A surface made largely of loops poses an awkward chemical problem for a binder. Exposed backbone amides and small polar side chains lie beside hydrophobic groups, and any polar atom taken out of water needs a new partner. The site considered here, on a bacterial GCN5-related N-acetyltransferase, was of this mixed kind. All structures and judgments about binding came from computation, not measurement.

The target sequence was: MKETAVTTDRLYMIPQSLEELALRLEKEMDGDMKKAYGDMIETMKRLPGQEEWGSEWKISLASGLTIGGIGFKGAPDGEGTVEIGYGIDAAYQGNGYATEAVNGMVKWAFAQENVRCVTAQTEQDNNRSKKVLRNNGFVRDGNGEEGPLYKIHL

The starting design, a 70-residue minibinder, was: SAFDDLTPEERAFLSNLAKTLLADLQPAKVYRGMSREERFEFVRQIIREQYSDLSPAEQRGLFEFYKMLA

The two are predicted to dock like this:
């Protein structure tokens, strides 16, 4: 795992290692979350030297308090496209943290070799996530499997 | 006291960490909506779950500094 970090005005985002995710998988009781962690671990194993593209990054404040997660759903494809996903824990929502986290991660992604487009999908009724994406300059471009598809180009 | 097992350097570190943690929590509406006792329990849980790399003495000190500031 690379020692990679993305820092914004208020946030520190650091990818979790395979070991960290394996421990979270072991302790997780929710079936959907167990599947998500398992999928991340399998993705990372298929991406030696590029594991940060498969992991969940912790979103932390200056004290080290973790307030959510953010990450990519695989390494850039042949067109230079990656998909981003994120969530801020309910207790910390409403302070612009999601917008700030996405901004930092998109900038990081475009700084990487061969990344030209970042995509995101939202659920049909998730207006908060739609606003986060619009505030980051994403533009709606059709639908994906999970709902409206958004894109931002380099 | 809760601080007797801590060096002066550890006390300074934990005092600053408590200030930073409180500053990080203040913008959260859920935190602001809690009673004082609810906030203490919420922070106690955060320290246990997210600062487990600190020794037990350091965790106690962190909480005591937080209480002094809150």
């Amino acid at each position: 795992m690379k020692e990679t970090a993305v820092t914004t005005d208020r946030l520190y985002m650091i990818p979790q290692s395979l070991e960290e995710l394996a421990l979270r998988l072991e302790k997780e009781m929710d079936g959907d979350m167990k599947k998500a962690y398992g999928d991340m671990i399998e993705t990372m194993k298929r991406l030696p030297g590029q594991e940060e593209w498969g992991s969940e990054w912790k979103i932390s404040l200056a004290s080290g308090l973790t307030i959510g997660g953010i990450g990519f759903k695989g390494a850039p494809d042949g067109e230079g496209t990656v998909e981003i996903g994120y969530g801020i824990d309910a207790a910390y929502q409403g302070n612009g943290y999601a917008t700030e986290a996405v901004n930092g991660m998109v900038k990081w992604a475009f700084a990487q070799e061969n990344v030209r487009c970042v995509t995101a999908q939202t659920e049909q009724d998730n207006n908060r996530s739609k606003k986060v994406l619009r505030n980051n300059g994403f533009v709606r471009d059709g639908n994906g499997e999970e709902g409206p598809l958004y894109k931002i180009h380099l | 006291s809760a601080f007797d097992d801590l060096t002066p350097e550890e006390r300074a570190f934990l005092s600053n960490l408590a200030k930073t943690l409180l500053a990080d929590l203040q913008p959260a509406k859920v935190y602001r909506g809690m009673s004082r006792e609810e906030r203490f329990e919420f922070v106690r849980q955060i320290i246990r779950e997210q600062y487990s790399d600190l020794s037990p003495a350091e965790q106690r000190g962190l909480f005591e500094f937080y209480k002094m500031l809150a």

The binder's first and third helices met the target loop running from Leu61 to Thr66, while binder residues 27 to 30 reached a second patch around the target's Ala91, Tyr92 and Asn95. Each design was made from, and compared with, the best one so far, called the template.

## Design 1: Asp24 and Gln50

The binder received leucine in place of Asp24 and histidine in place of Gln50. Asp24 had rested against the target's Leu61 and hydrogen-bonded to the backbone of Ala62 and Ser63 and to the Ser63 side chain; Gln50 had bonded to the target's Thr66 backbone. The pair was predicted to impair binding severely, and no reliable pose emerged. Leucine's side chain cannot form hydrogen bonds, a plausible cause, although histidine may have contributed.

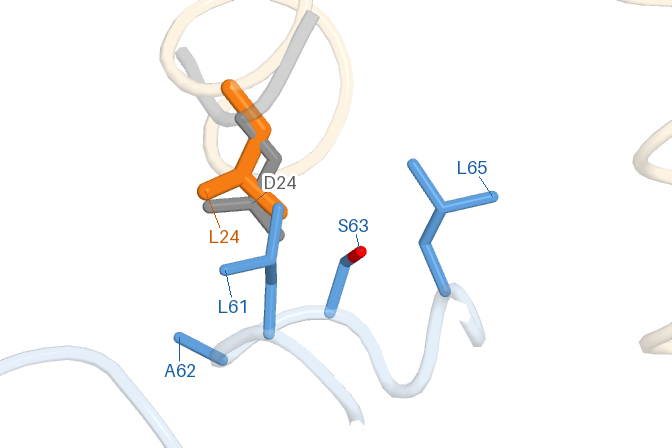
Leucine in place of Asp24, laid onto the template's pose near target Leu61, Ala62, Ser63 and Leu65, with the old side chain gray, the new one orange and the target blue. The close-ups each come from a single predicted structure, whose polar contacts are dashed; the text counts only contacts that most of the models share.

## Design 2: Leu17 and Phe42

Histidine was put in place of Leu17, which lay against the target's Ser63, and leucine in place of Phe42, which grazed the target's Tyr92. Predicted binding was greatly impaired, and the binder could not be placed with confidence. Both replacements altered hydrophobic helix residues, so the binder's own packing may have suffered.

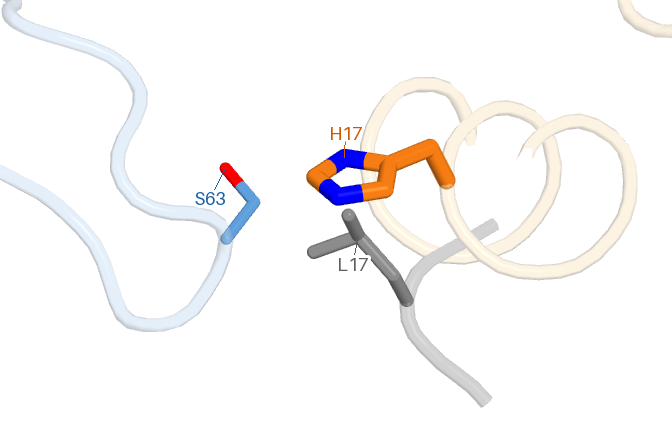
Histidine in place of Leu17, beside target Ser63.

## Design 3: Leu17

Isoleucine alone was tried in place of Leu17, the neighbor of the target's Ser63. This was predicted to impair binding sharply. Ile17 made no lasting target contact, and although binder Phe42 gained the target's Ala91, binder Leu25, Pro27 and Ala28 lost their partners. Since the two side chains are isomers, shape probably mattered more than hydrophobicity.

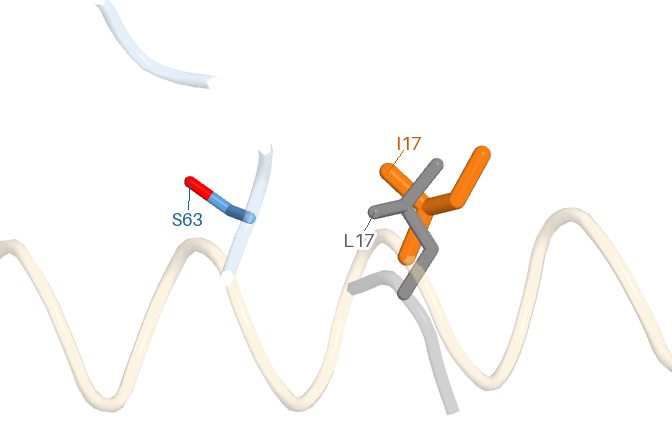
Isoleucine in place of Leu17, beside target Ser63.

## Design 4: Gln50 and Tyr51

This design carried glutamate in place of Gln50 and asparagine in place of Tyr51. The glutamine had bonded to the target's Thr66 backbone, and the tyrosine to the target's Ser63 side chain and the backbone of Ser63 and Leu65. A large impairment of binding was predicted, with no dependable pose. Glutamate lacks glutamine's hydrogen-bond donor and asparagine lacks tyrosine's ring; either loss could have been responsible.

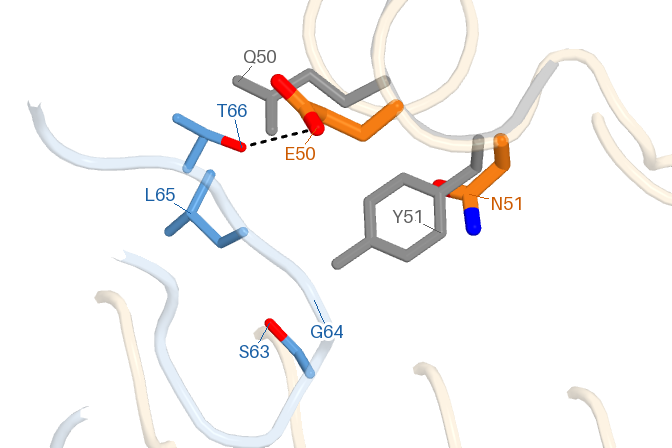
Glutamate and asparagine in place of Gln50 and Tyr51, with target Ser63 to Thr66.

## Design 5: Leu17 and Leu25

Histidine in place of Leu17 was combined with tryptophan in place of Leu25. These leucines had touched the target's Ser63 and Leu65, respectively. The combination was predicted to impair binding heavily, leaving the complex poorly defined. Tryptophan may have been too bulky, but the histidine had already appeared in design 2 with a similar result.

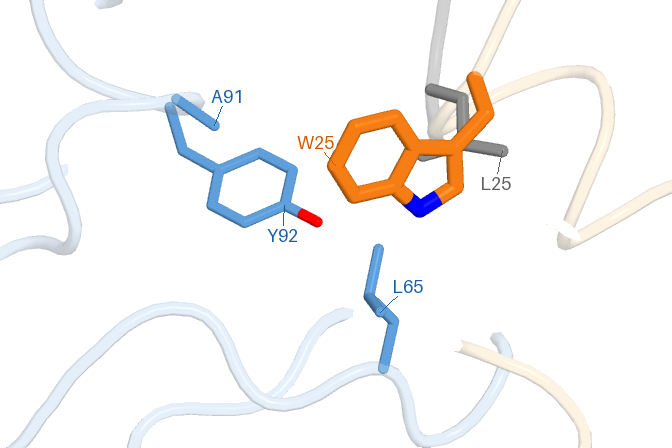
Tryptophan in place of Leu25, laid onto the template's pose near target Leu65, Ala91 and Tyr92.

## Design 6: Pro27

Lysine was introduced in place of Pro27, a loop residue whose backbone hydrogen-bonded to the target's Asn95. The prediction was for much impaired binding. Lys27 only brushed the target's Asn95 and Tyr97, and the bond was gone. Proline restricts backbone rotation, so it may have held this loop in a shape suited to the second patch.

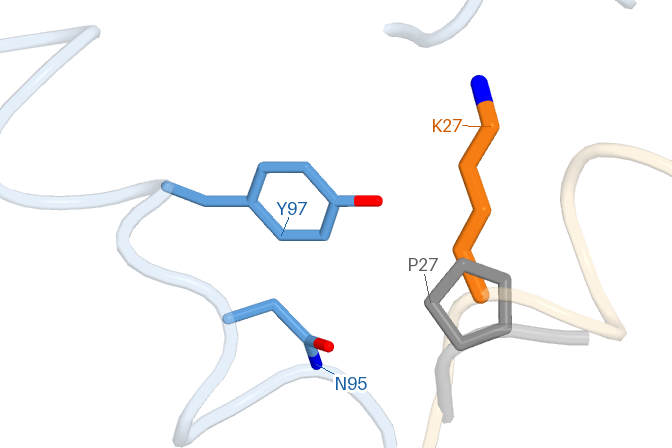
Lysine in place of Pro27, with target Asn95 and Tyr97.

## Design 7: Leu21 and Phe42

The replacements were methionine in place of Leu21, which sat against the target's Ser63 and Leu65, and valine in place of Phe42, at the edge of the target's Tyr92. Together they were predicted to impair binding greatly. No trustworthy pose was found; methionine's flexibility or a cavity left by the smaller valine could account for this.

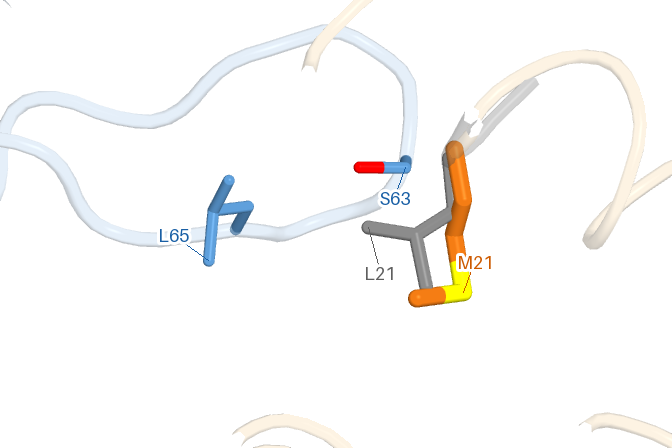
Methionine in place of Leu21, with target Ser63 and Leu65.

## Design 8: Asp24 and Leu25

Serine stood in place of Asp24, the polar partner of the target's Ala62 and Ser63, and methionine in place of Leu25, which touched the target's Leu65. Binding was predicted to be badly impaired, and the binder's position became uncertain. One hydroxyl probably could not reproduce a carboxylate's several hydrogen bonds, though the methionine's effect was not separated.

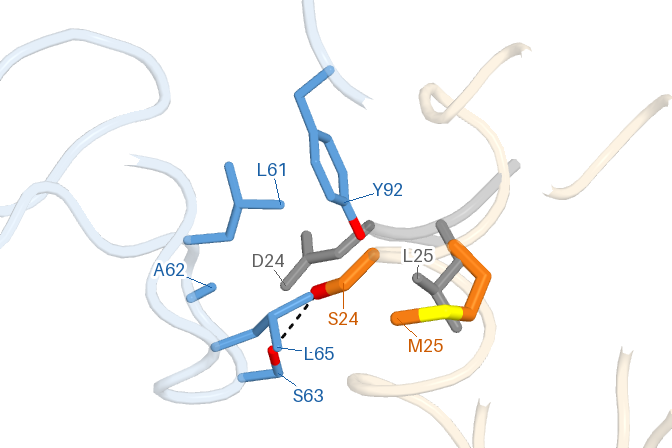
Serine and methionine in place of Asp24 and Leu25, with target Leu61, Ala62, Ser63, Leu65 and Tyr92.

## Design 9: Tyr51

Phenylalanine was put in place of Tyr51, removing the hydroxyl from a residue that had hydrogen-bonded to the target's Ser63 and Leu65. The replacement was predicted to improve binding, and this design became the template. Phe51 lay against the target's Ser63 without those bonds. They may not have repaid the cost of taking the hydroxyl out of water, particularly as binder Asp24 already bonded to that serine.

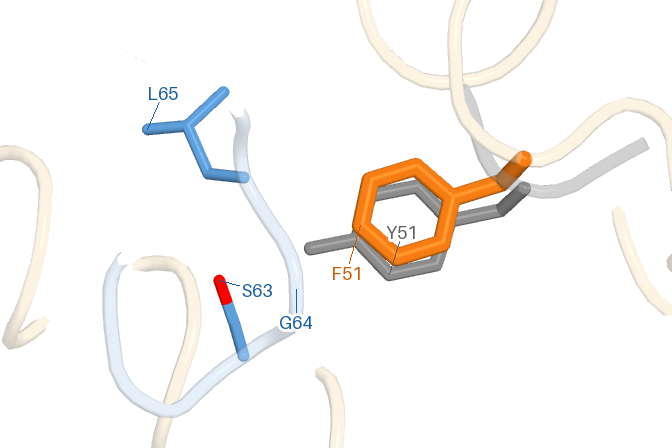
Phenylalanine in place of Tyr51, with target Ser63, Gly64 and Leu65.

## Design 10: Phe51

Methionine was then tried in place of Phe51, whose ring rested on the target's Ser63. It was predicted to impair binding, so phenylalanine was retained. Met51 scarcely reached the serine, and binder Pro27 lost its bond to the target's Asn95. A rigid ring seemed to fill this space better than a flexible chain.

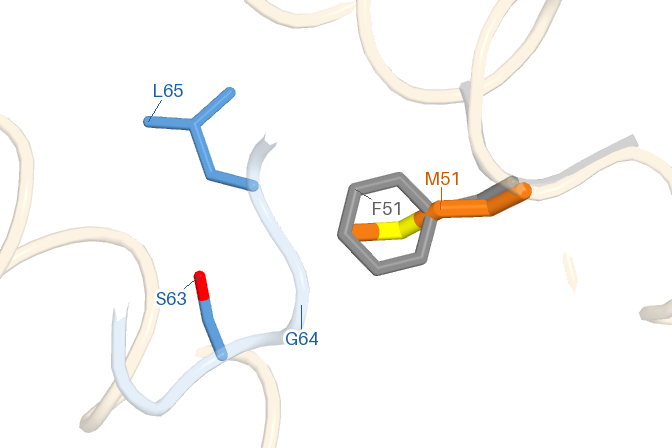
Methionine in place of Phe51, with target Ser63, Gly64 and Leu65.

## Design 11: Leu17

Alanine in place of Leu17 shortened a side chain that touched the target's Ser63. Predicted binding was strongly impaired, and Ala17 kept no consistent contact with the target. Taken with the isoleucine result, this suggested that the position needed both leucine's reach and its branching pattern.

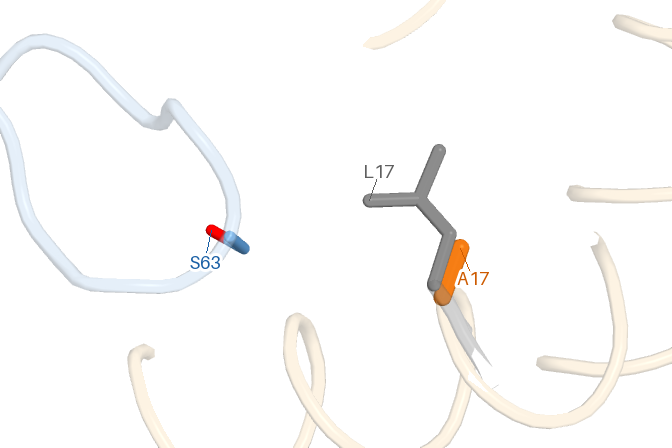
Alanine in place of Leu17, beside target Ser63.

## Design 12: Leu21

This design had glutamate in place of Leu21, which contacted the target's Ser63 and Leu65. On its own, the replacement was predicted to impair binding severely, and no convincing pose remained. A charge is costly to bury against a leucine, which probably made glutamate unsuitable for this nonpolar contact.

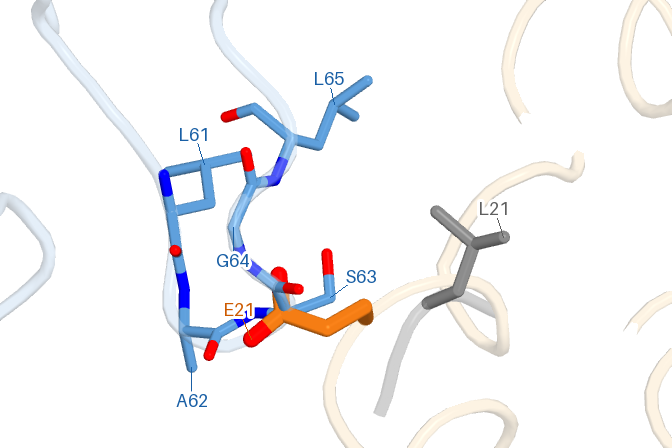
Glutamate in place of Leu21, laid onto the template's pose near target Leu61 to Leu65.

## Design 13: Leu21 and Ile46

Tryptophan went in place of Leu21 and methionine in place of Ile46. Both original residues had pressed against the target's Leu65, and Leu21 also against its Ser63. The predictions indicated greatly impaired binding, without a credible pose. As both newcomers were hydrophobic, the fit around that leucine probably depended on shape as well.

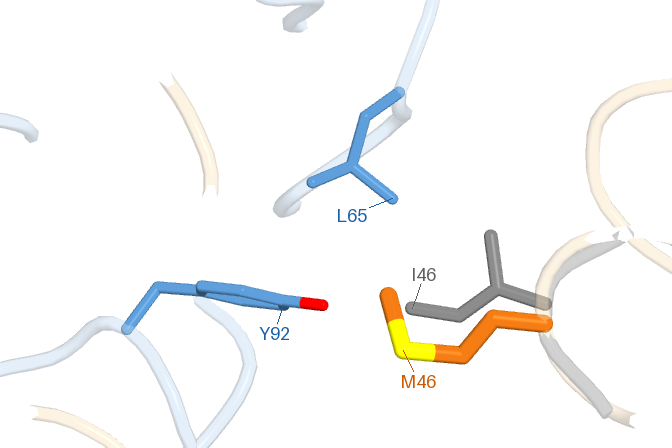
Methionine in place of Ile46, laid onto the template's pose near target Leu65 and Tyr92.

## Design 14: Thr20

Leucine was placed in the first helix in place of Thr20, which touched the target's Ala62 and Ser63. It was predicted to impair binding by a wide margin. Leu20 reached only the serine, while binder Pro27 and Phe51 lost their contacts with the target's Asn95 and Ser63. The larger side chain may have nudged the binder away from the loop.

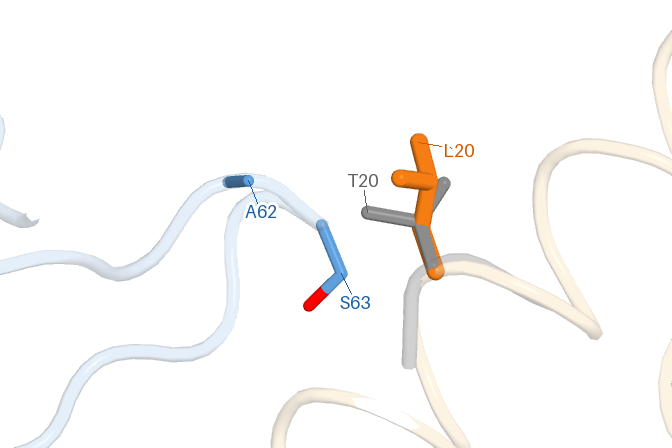
Leucine in place of Thr20, with target Ala62 and Ser63.

## Design 15: Leu17 and Leu21

The binder took methionine in place of Leu17 and glutamine in place of Leu21. Both leucines had met the target's Ser63, and Leu21 its Leu65 too. Binding was predicted to be far weaker, and the pose was unresolved. Their separate effects were unknown, but losing two branched hydrophobic side chains plausibly disrupted this helix face.

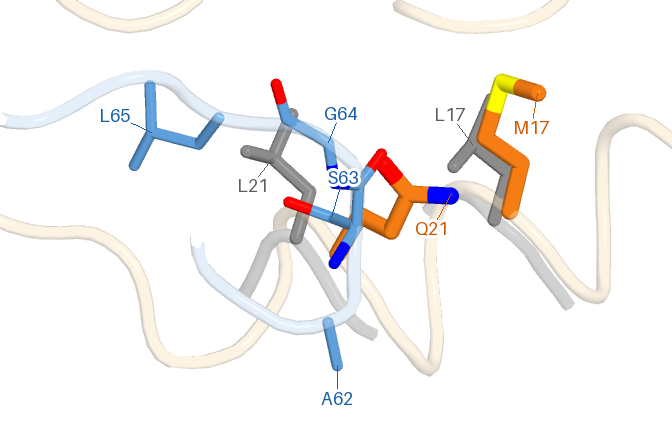
Methionine and glutamine in place of Leu17 and Leu21, laid onto the template's pose near target Ala62 to Leu65.

## Design 16: Phe42 and Gln50

Tyrosine in place of Phe42 accompanied asparagine in place of Gln50. The phenylalanine had skimmed the target's Ala91 and Tyr92, and the glutamine had bonded to its Thr66 backbone. These replacements were predicted to impair binding markedly. Tyr42 hydrogen-bonded to the target's Tyr92, and Asn50 kept the Thr66 bond and touched Leu65, which binder Leu25 no longer reached. The contacts did not explain so large a decline.

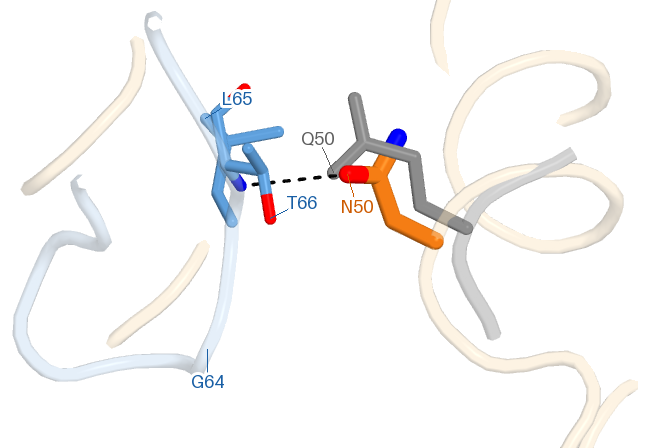
Asparagine in place of Gln50, with target Gly64, Leu65 and Thr66.

## Design 17: Ala28 and Leu69

Isoleucine was introduced in place of Ala28, which touched the target's Tyr92, and asparagine in place of Leu69, which had no regular target contact. The pair was predicted to improve binding, and both were carried into the template. Ile28 lay against the target's Tyr92 and Tyr97, while Asn69 remained outside the interface.

Binder Lys29 took over from Pro27 the backbone bond to the target's Asn95, and binder Asp24 and Phe42 gained contact with the target's Ala62 and Ala91, respectively. Binder Leu25 and Phe51 lost their close contacts. Greater coverage of the tyrosines offered a plausible explanation, but neither replacement was tested alone.

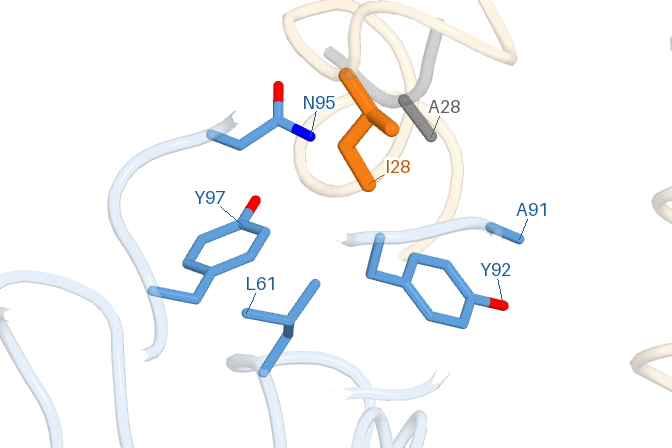
Isoleucine in place of Ala28, with target Leu61, Ala91, Tyr92, Asn95 and Tyr97.

## Design 18: Asp24 and Leu25

Glycine was put in place of Asp24, still bonded to the target's Ala62 and Ser63, and isoleucine in place of Leu25, now only marginally touching the target's Leu65 and Tyr92. This pair was predicted to impair binding drastically, and no clear pose survived. Glycine offers no side-chain hydrogen bonds and tends to destabilize helices, although isoleucine may have shared responsibility.

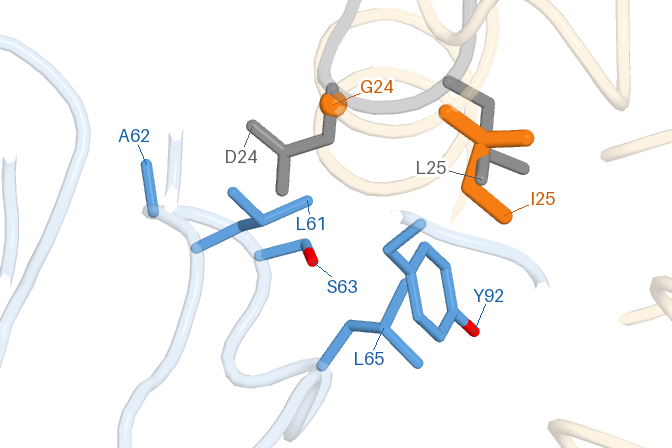
Glycine and isoleucine in place of Asp24 and Leu25, with target Leu61, Ala62, Ser63, Leu65 and Tyr92.

## What the site asked of a binder

Design 17 was the best overall, with a confidently modelled interface and a large predicted improvement in binding over the start. It carried phenylalanine in place of Tyr51, isoleucine in place of Ala28 and asparagine in place of Leu69.

Its sequence was: SAFDDLTPEERAFLSNLAKTLLADLQPIKVYRGMSREERFEFVRQIIREQFSDLSPAEQRGLFEFYKMNA

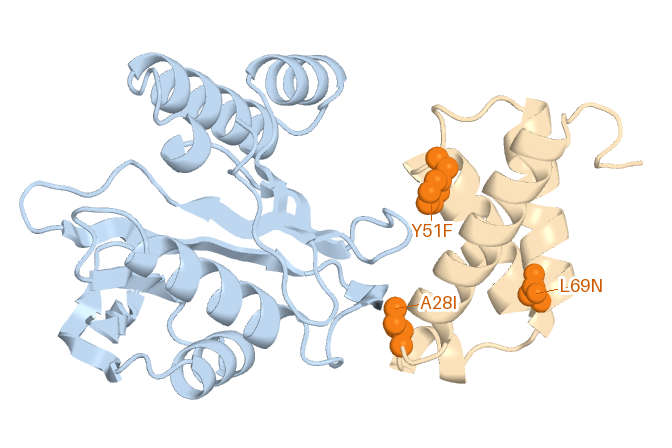
The final complex, with the target pale blue, the binder pale orange and the side chains that differ from the start as orange spheres.

At the target's Leu61 to Thr66 loop, the predictions favored hydrogen bonds surrounded by closely fitted side chains. Binder Asp24 bonded to the target's Ala62 and Ser63, and binder Gln50 to its Thr66, although both were only ever replaced alongside another residue. Around them, the binder did best with leucines at 17 and 21, compact threonine at 20 and isoleucine at 46. Phenylalanine was preferred at 51, even though its direct contact did not persist.

At the second patch, the favored binder set the hydrophobic Ile28, Val30 and Phe42 against the target's Ala91, Tyr92 and Tyr97. It kept proline at 27, with Lys29 bonding to the target's Gly94 and Asn95.

The predictions argued against charge at binder position 21, added bulk at 20, a shorter or differently branched residue at 17, and flexible chains at 27 or 51. They also discouraged assuming that more hydrogen bonds meant better binding, since one of the gains came from removing a bonded hydroxyl.